Side-chain changes in a minibinder directed at Mini-ribonuclease 3

The starting design is a 64-residue minibinder that lays two helices against a mostly helical surface of Mini-ribonuclease 3 from an unclassified Desulfotomaculum. The target sequence used here may represent a single domain of the protein. All structures and all effects on binding described below come from computation, and none has been measured.

Target sequence: MESNFLDNIPAGEQFLQNKKSPPEEIPVLVLAYLGDAVYDLYIRQYLIEQGITRLNVLHKKTTGYVRAEKQAIAIRFLEEHLSEDEAAVARRGRNAKNGHPKKGKDIGIYHYSTGMEALVGYLYLKQNYKRLQEVLTIAREAVEMSEISLVQKQ

Starting binder sequence: HLTYPQRLKLRFLKDYPSAEGAEAFKRAYIAVNLKKRSSGEKITEAEFDEKVFKKARRILKRMQ

Modelled complex:
């Protein structure tokens, strides 16, 4: 089992509780902007903990988890396991209209990835770190399991 | 080089090498893992593996 990503975050003011806007009222693209950073941090820390010490390898492996296609895979696996408030946030992110279309055919991938990022940002600001850790771990593992179907046929 | 979830998936696919087997494994792994994490239940790695395989076999049977 992996360590808790947030074990070393100091108690207190890093996440402002009882601030002017509760997380469910924060614009969903702002939540996604934050969640992008949180997920990236989690993946980088995970990979460093796995012994990745060369920067070019770290960058390449991180991209393999955090790009929009992989985030879309992750959130699709999580959808059945989201609480009502989590599902609502993910759906708000999926339905946001202000994104830039990705190149190629997969506008839906971009919408799902925004939902994933919004969910992560939401949980981070709610300070629900146990649930955040669960979601981040399952997201990473879902991506990993999806990759292996391309490796082993023989 | 393979991660734990990848190694476990390959063990299952050795016996069930199909697209349906891969899908059944994914569904089982996520369900069992989330239940374990939410419950706080302490089980051995071998017990976790067997719960995943048992559920994956049930899911696969229903798909057929």
């Amino acid at each position: 089992m992996e360590s808790n990503f947030l074990d070393n975050i100091p108690a207190g003011e890093q996440f402002l509780q009882n601030k002017k806007s509760p997380p469910e009222e924060i614009p969903v693209l702002v939540l996604a902007y934050l969640g992008d950073a949180v997920y990236d941090l989690y993946i980088r820390q995970y990979l460093i903990e796995q012994g990745i010490t060369r920067l070019n390898v770290l960058h390449k492996k991180t991209t393999g988890y955090v790009r929009a296609e992989k985030q879309a895979i992750a959130i699709r696996f999580l959808e059945e396991h989201l609480s009502e408030d989590e599902a609502a946030v993910a759906r708000r992110g999926r339905n946001a209209k202000n994104g830039h279309p990705k190149k190629g055919k997969d506008i839906g991938i971009y919408h799902y990835s925004t939902g994933m990022e919004a969910l992560v940002g939401y949980l981070y600001l709610k300070q629900n770190y146990k649930r955040l850790q669960e979601v981040l771990t399952i997201a990473r593992e879902a991506v990993e399991m999806s990759e292996i179907s391309l490796v082993q046929k023989q | 080089h393979l991660t734990y979830p990848q190694r476990l998936k390959l063990r299952f696919l050795k016996d069930y090498p199909s697209a349906e087997g891969a899908e059944a494994f994914k569904r089982a792994y996520i369900a069992v893992n989330l239940k374990k994490r939410s419950s706080g239940e302490k089980i051995t790695e071998a017990e976790f593996d067997e719960k995943v395989f048992k559920k994956a076999r049930r899911i696969l049977k229903r798909m057929q």

The binder's first helix presents P5, Q6, K9 and L10 to the stretch of the target running from E141 to Q152, and T3, in the preceding loop, hydrogen-bonds to target E144. The second helix contributes F25, K26, Y29, I30, N33, L34 and R37. These cover a largely nonpolar patch formed by target F77, H81, I138 and M145 and reach its polar border at E134, T137 and E141. Each design below makes one change to the binder and is compared with the best design so far, initially the starting design.

The first design carries L34→A, and predicted binding is weaker. In the binder's second helix, L34 rests against target H81 and I138. With alanine there, the binder can no longer be placed on the target with confidence. A methyl group probably cannot fill the space that leucine occupies between these residues, and leucine is retained.

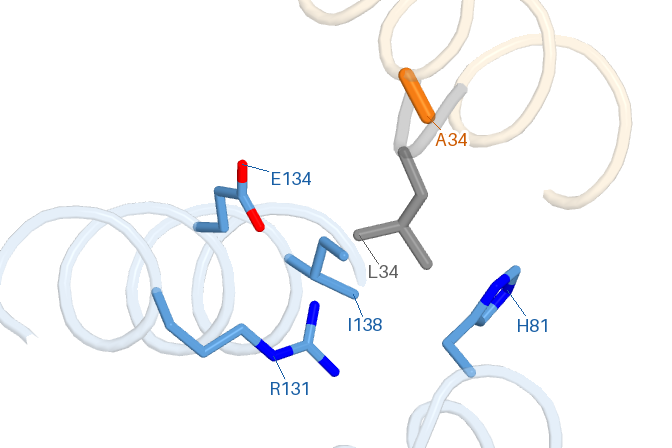
The L34→A change near target H81, R131, E134 and I138, with the old side chain in gray, the new one in orange and target residues in blue. Dashes in these pictures mark polar contacts in a single prediction; the text follows the consensus of the predictions, so the two can differ.

The change P5→K is predicted to be deleterious. P5 lies at the start of the first helix, with its ring against target E141. Lysine might seem a natural partner for a glutamate, but the variant yields no reliable bound arrangement. Proline is compact and suits the first turn of a helix, and a long, flexible side chain may supply neither advantage.

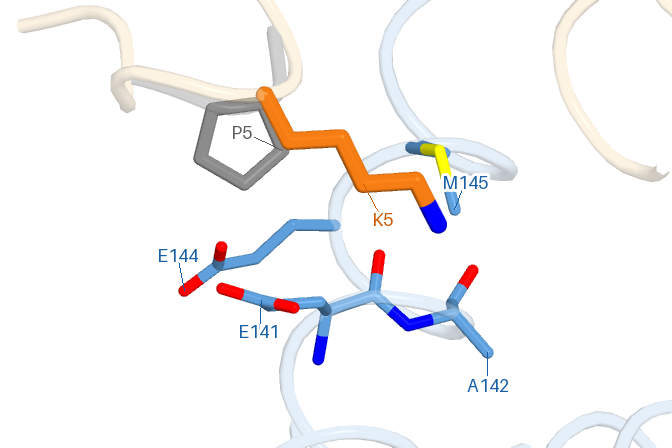
The P5→K variant laid onto the earlier design's pose, beside target E141, A142, E144 and M145.

With Q6→T, computed binding goes down. Q6, in the first helix, hydrogen-bonds to the backbone of target E144 and lies against both E144 and I148. The position of the threonine variant on the target is uncertain. Threonine can also form hydrogen bonds, but it is probably too short to reach the same backbone group, so glutamine stays.

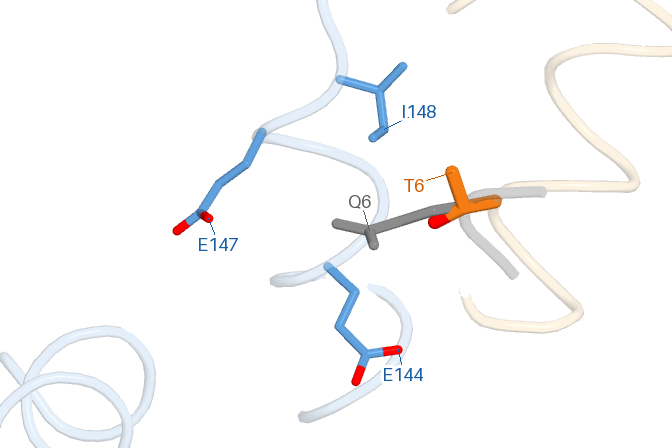
The Q6→T change beside target E144, E147 and I148.

Next, K36→Y is predicted to be neutral. Position 36 belongs to the second helix, and neither lysine nor tyrosine keeps up a contact with the target from there. The aromatic ring appears to find no partner, and the change is not carried forward.

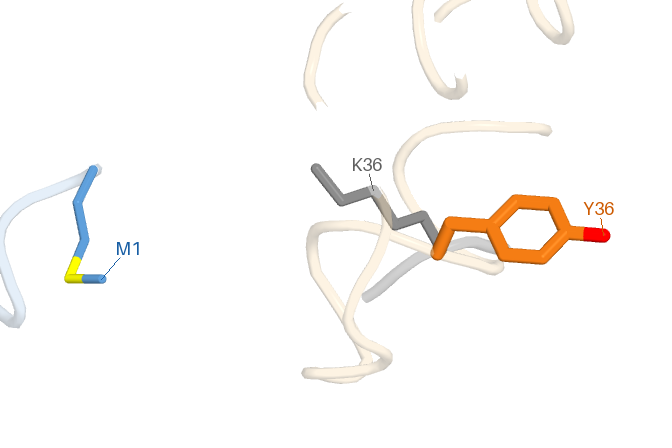
The K36→Y change, shown with target M1.

The design with Y29→W is inferior by the score. Y29 serves two purposes on the second helix, hydrogen-bonding to target E141 while its ring lies against E141 and M145. Tryptophan remains aromatic, yet the variant has no dependable placement. Its larger ring lacks the hydroxyl and holds its hydrogen-bond donor elsewhere, which may prevent it from meeting both needs together.

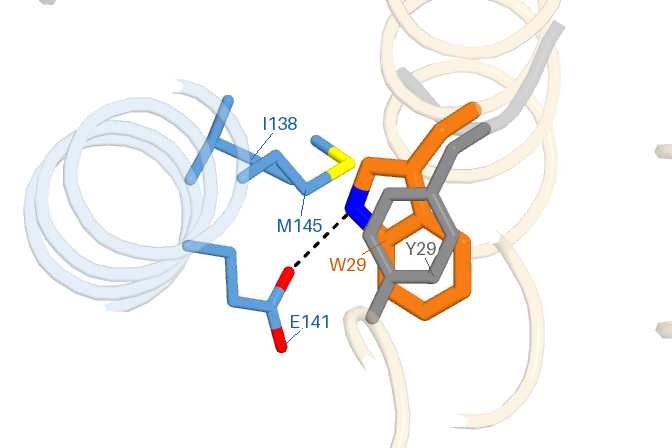
The Y29→W change among target I138, E141 and M145.

For N33→K, predicted binding is stronger. N33, one turn farther along the second helix, touches target I138 and hydrogen-bonds to E141. Lysine keeps the contact with I138 and replaces the hydrogen bond with a salt bridge, although binder R37 loses its contact with target T137. Lysine seems well matched to this boundary, since its hydrocarbon stem can lie along the isoleucine while its charged tip meets the glutamate. This becomes the best design so far.

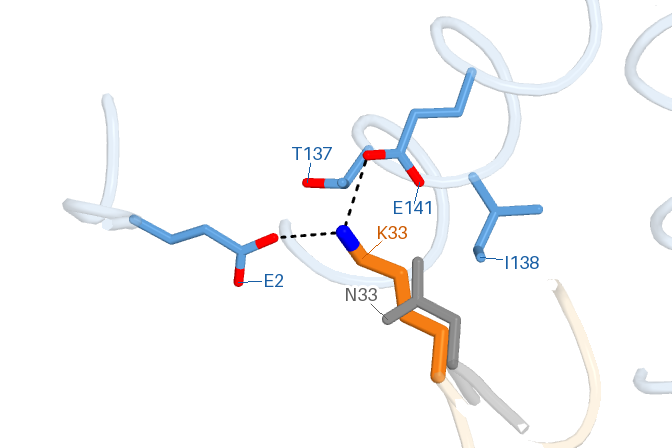
The N33→K change near target E2, T137, I138 and E141.

Made on that design, I30→E is predicted to weaken binding greatly. I30 projects from the second helix into the patch formed by target F77, H81 and I138. The glutamate variant cannot be positioned with any certainty. A likely reason is the cost of stripping water from a carboxylate and burying it among mostly nonpolar groups, on a target surface that already carries several acidic residues nearby.

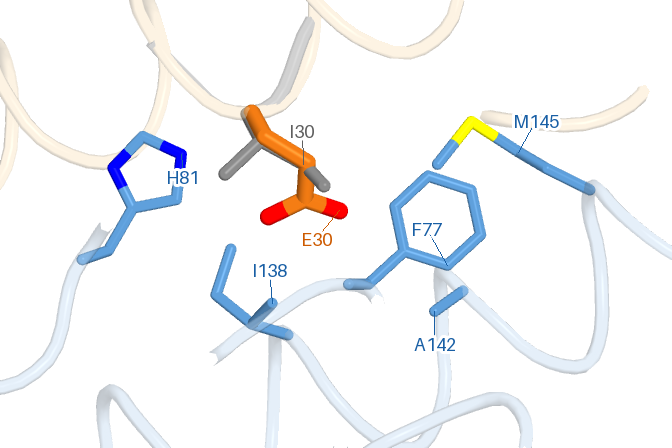
The I30→E variant laid onto the earlier design's pose, among target F77, H81, I138, A142 and M145.

The change K36→V is predicted to be beneficial. Valine, like the lysine it replaces and the tyrosine tried earlier, makes no persistent contact with the target, so the contacts do not explain the gain. The change is kept, and the best design so far now carries N33K and K36V.

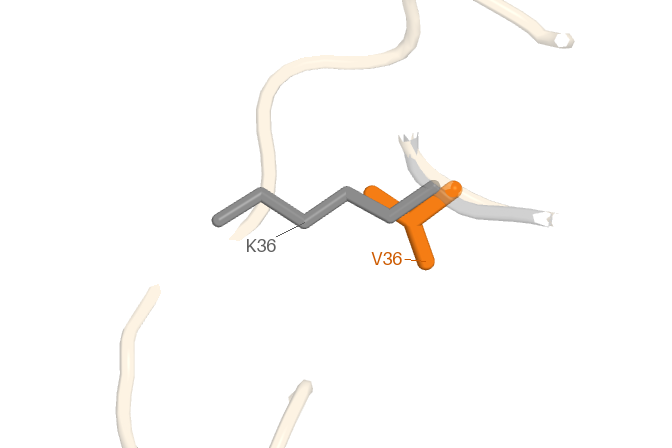
The K36→V change, with no target residue close enough to be drawn.

With P5→Q, computed binding goes down sharply. In the best design so far, P5 sits against target M145 as well as E141, whereas the glutamine variant has no trustworthy bound position. Both a charged and an uncharged replacement have now fared poorly. This suggests that the loss of proline's compact, rigid ring matters more than the charge of its substitute.

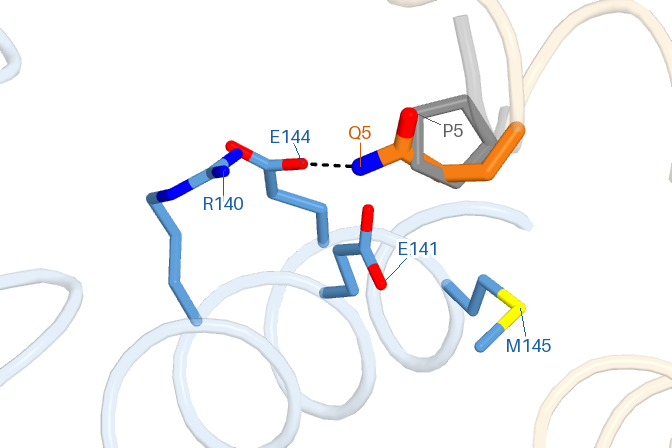
The P5→Q change near target R140, E141, E144 and M145.

Predicted binding is much weaker with Q6→R. Glutamine's hydrogen bond to the target E144 backbone and its contacts with E144 and I148 give way to a complex whose arrangement is uncertain. Arginine offers ample reach and a charge opposite to that of the nearby glutamates, but these do not suffice. The site appears to depend on the particular length and shape of glutamine.

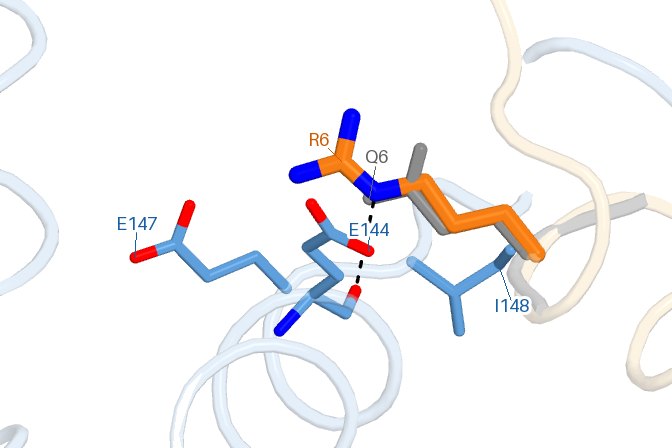
The Q6→R change beside target E144, E147 and I148.

The change A19→G leaves computed binding essentially unchanged. A19, early in the second helix, has no lasting contact with the target, and glycine only grazes target L150. Elsewhere, binder R27 comes to rest against target F77. These differences bring no clear benefit, and alanine is retained.

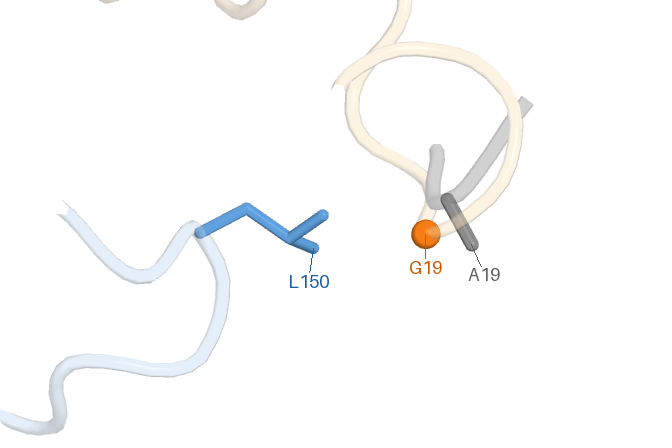
The A19→G change, shown with target L150.

The design with H1→T is about level with the best design so far by the score. H1, in the binder's N-terminal loop, only brushes target Q154, and threonine makes no regular contact. Such a marginal interaction between two chain ends probably contributes little. The change is not adopted.

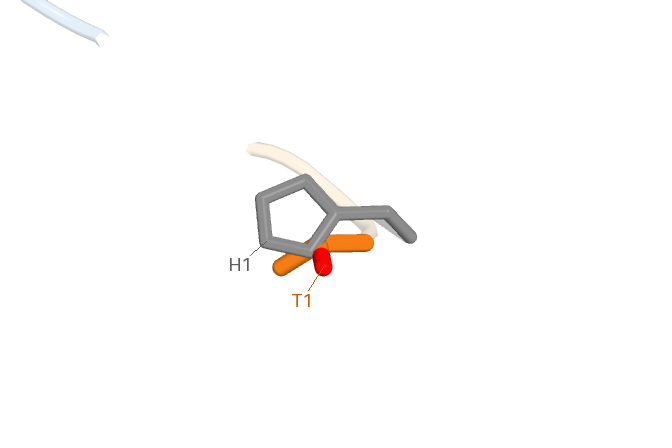
The H1→T change, with no target residue close enough to be drawn.

The change Y29→K is predicted to be strongly deleterious. Tyrosine hydrogen-bonds to target E141 and covers part of E141 and M145, while the lysine variant finds no well-defined placement. Lysine could in principle pair with the glutamate, as it does from position 33, but it has no flat ring to lay over the methionine. Taken with the tryptophan result, this suggests that position 29 needs both the ring and the hydroxyl of tyrosine.

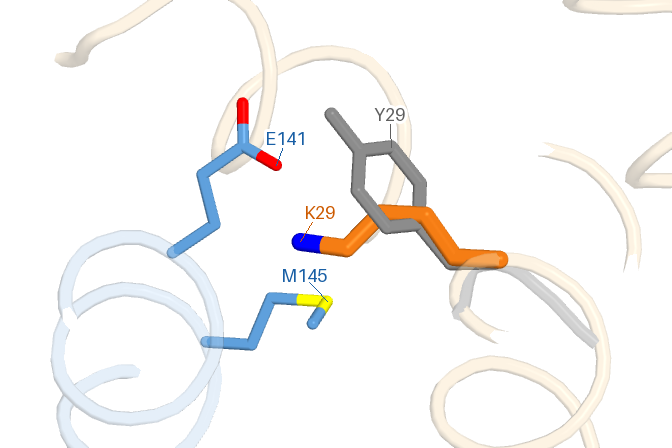
The Y29→K variant laid onto the earlier design's pose, beside target E141 and M145.

With L2→S, predicted binding is weaker. L2, in the N-terminal loop, makes only glancing contact with target I148, and serine has no consistent contact at all. Binder R27 gains a contact with target F77, but the design still falls behind. Leucine may provide some nonpolar cover at the edge of the interface, although so light a contact explains the loss poorly. Leucine is kept.

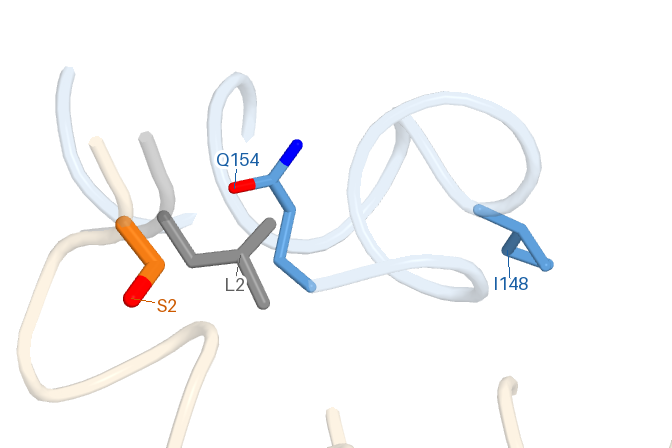
The L2→S change near target I148 and Q154.

The change K9→M is predicted to strengthen binding greatly. In the best design so far, K9 of the first helix lies against target M145 and hydrogen-bonds to its backbone. Methionine gives up that bond and nestles against both M145 and I148. An uncharged side chain of similar length plausibly suits these hydrophobic neighbors better than lysine does.

The second helix also adjusts. Binder E23 forms a salt bridge with target R76, and binder R27 settles against target F77, though this brings it near the like charge of R76. Binder I30 loses its contact with target H81. The gain may therefore reflect both local packing and this wider adjustment. The best design so far now carries K9M, N33K and K36V.

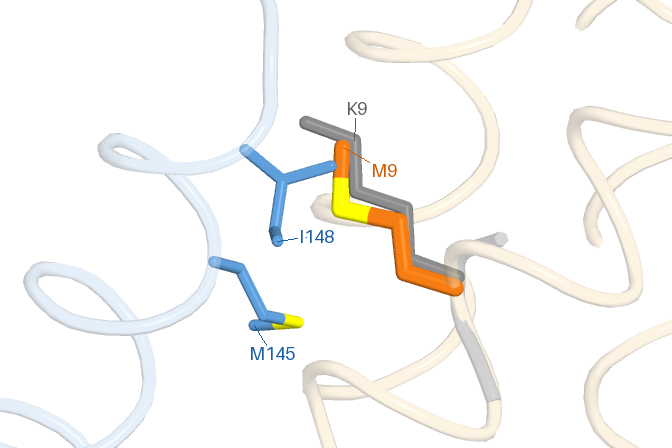
The K9→M change beside target M145 and I148.

On this background, Q6→W is far inferior by the score. Tryptophan keeps the contact with target I148 but loses glutamine's hold on E144, including the backbone hydrogen bond. Binder L10 also parts from target I148, and binder L34 and R37 lose, respectively, their contact and their salt bridge with target E134. The bulky ring seems to disturb the seating of both helices.

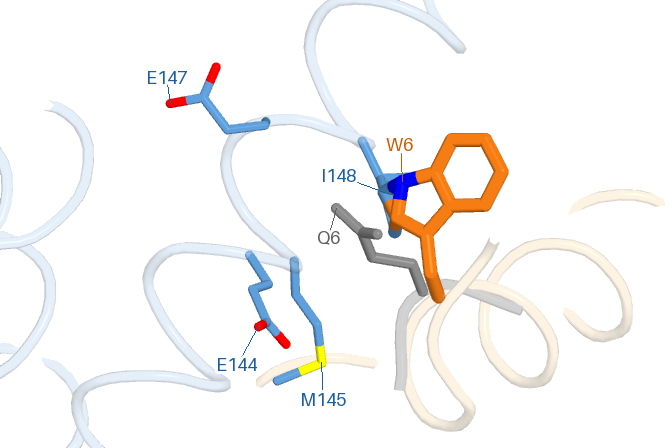
The Q6→W change among target E144, M145, E147 and I148.

For Q6→E, computed binding goes down by a large margin. Glutamate still touches target I148, but the hydrogen bond to the E144 backbone is gone and the binder shifts on the target. Binder T3 leaves E144 and P5 leaves E141. In the new position, binder K26 hydrogen-bonds to the backbone of target I148 and binder I30 meets target E141 and A142, without making up the loss. Glutamate has nearly the shape of glutamine, but it cannot donate a hydrogen bond and is probably repelled by E144. All four replacements are thus consistent with a need for a neutral donor of glutamine's reach.

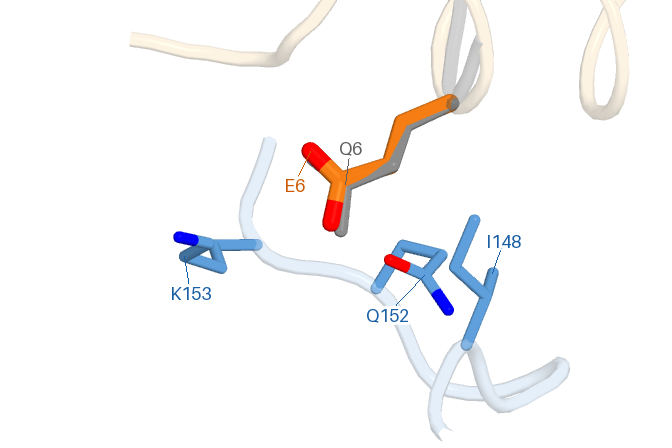
The Q6→E change, with the old binder laid onto the new pose, near target I148, Q152 and K153.

The change L10→T is predicted to be neutral. L10, in the first helix, lies against target I148, which the shorter threonine scarcely reaches. The contact appears dispensable in this design, perhaps because binder Q6 and M9 also cover I148. Leucine remains in place.

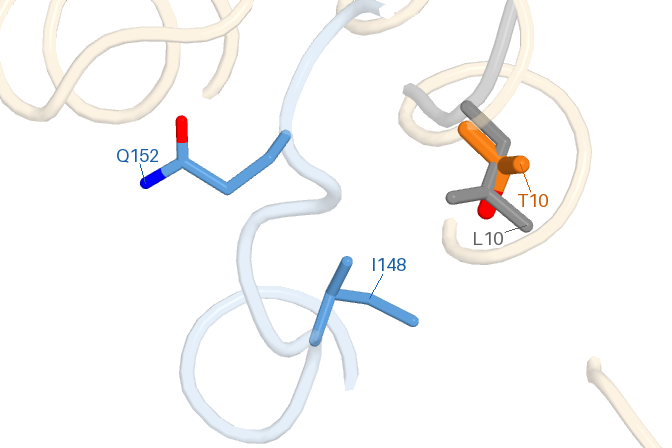
The L10→T change near target I148 and Q152.

The best design overall is K9→M/N33→K/K36→V. Its predicted binding is much stronger than that of the starting design, and its interface is modelled with confidence.

Final binder sequence: HLTYPQRLMLRFLKDYPSAEGAEAFKRAYIAVKLKVRSSGEKITEAEFDEKVFKKARRILKRMQ

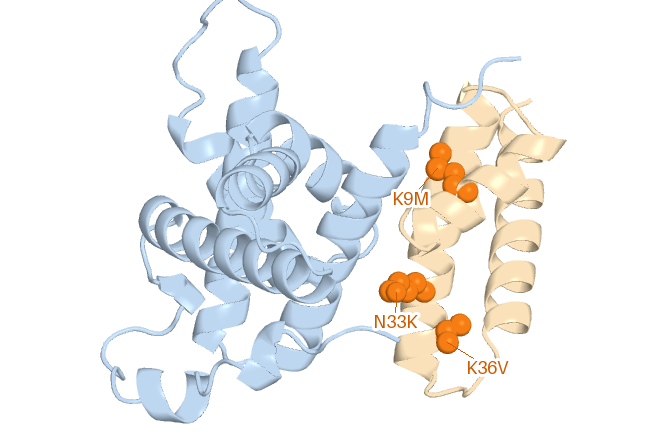
The whole final complex, with the target in pale blue, the binder in pale orange and the side chains that differ from the start as orange spheres.

For this target, the predictions favor a binder that covers the hydrophobic surface at F77, I138, M145 and I148 and meets the bordering glutamates with well-placed polar groups. On the binder's first helix, they favor proline at position 5, glutamine at 6 to bond with the target E144 backbone, and methionine at 9 against target M145 and I148. On the second, they favor tyrosine at 29 to engage target E141 and M145, substantial aliphatic side chains at 30 and 34, and lysine at 33 to pair with target E141. Valine at 36 and leucine at 2 are also preferred, for less evident reasons, while positions 1, 10 and 19 tolerate the changes tried.

The predictions disfavor an acidic residue at binder position 30, a shortened side chain at 34, and every tested replacement of P5, Q6 or Y29. Although the target site is rich in glutamate, positive charge is not favored throughout. It is predicted to help at position 33, where it can form a salt bridge, and is best avoided at positions 5, 6, 9 and 29, where shape, a specific hydrogen bond or nonpolar contact appears to matter more.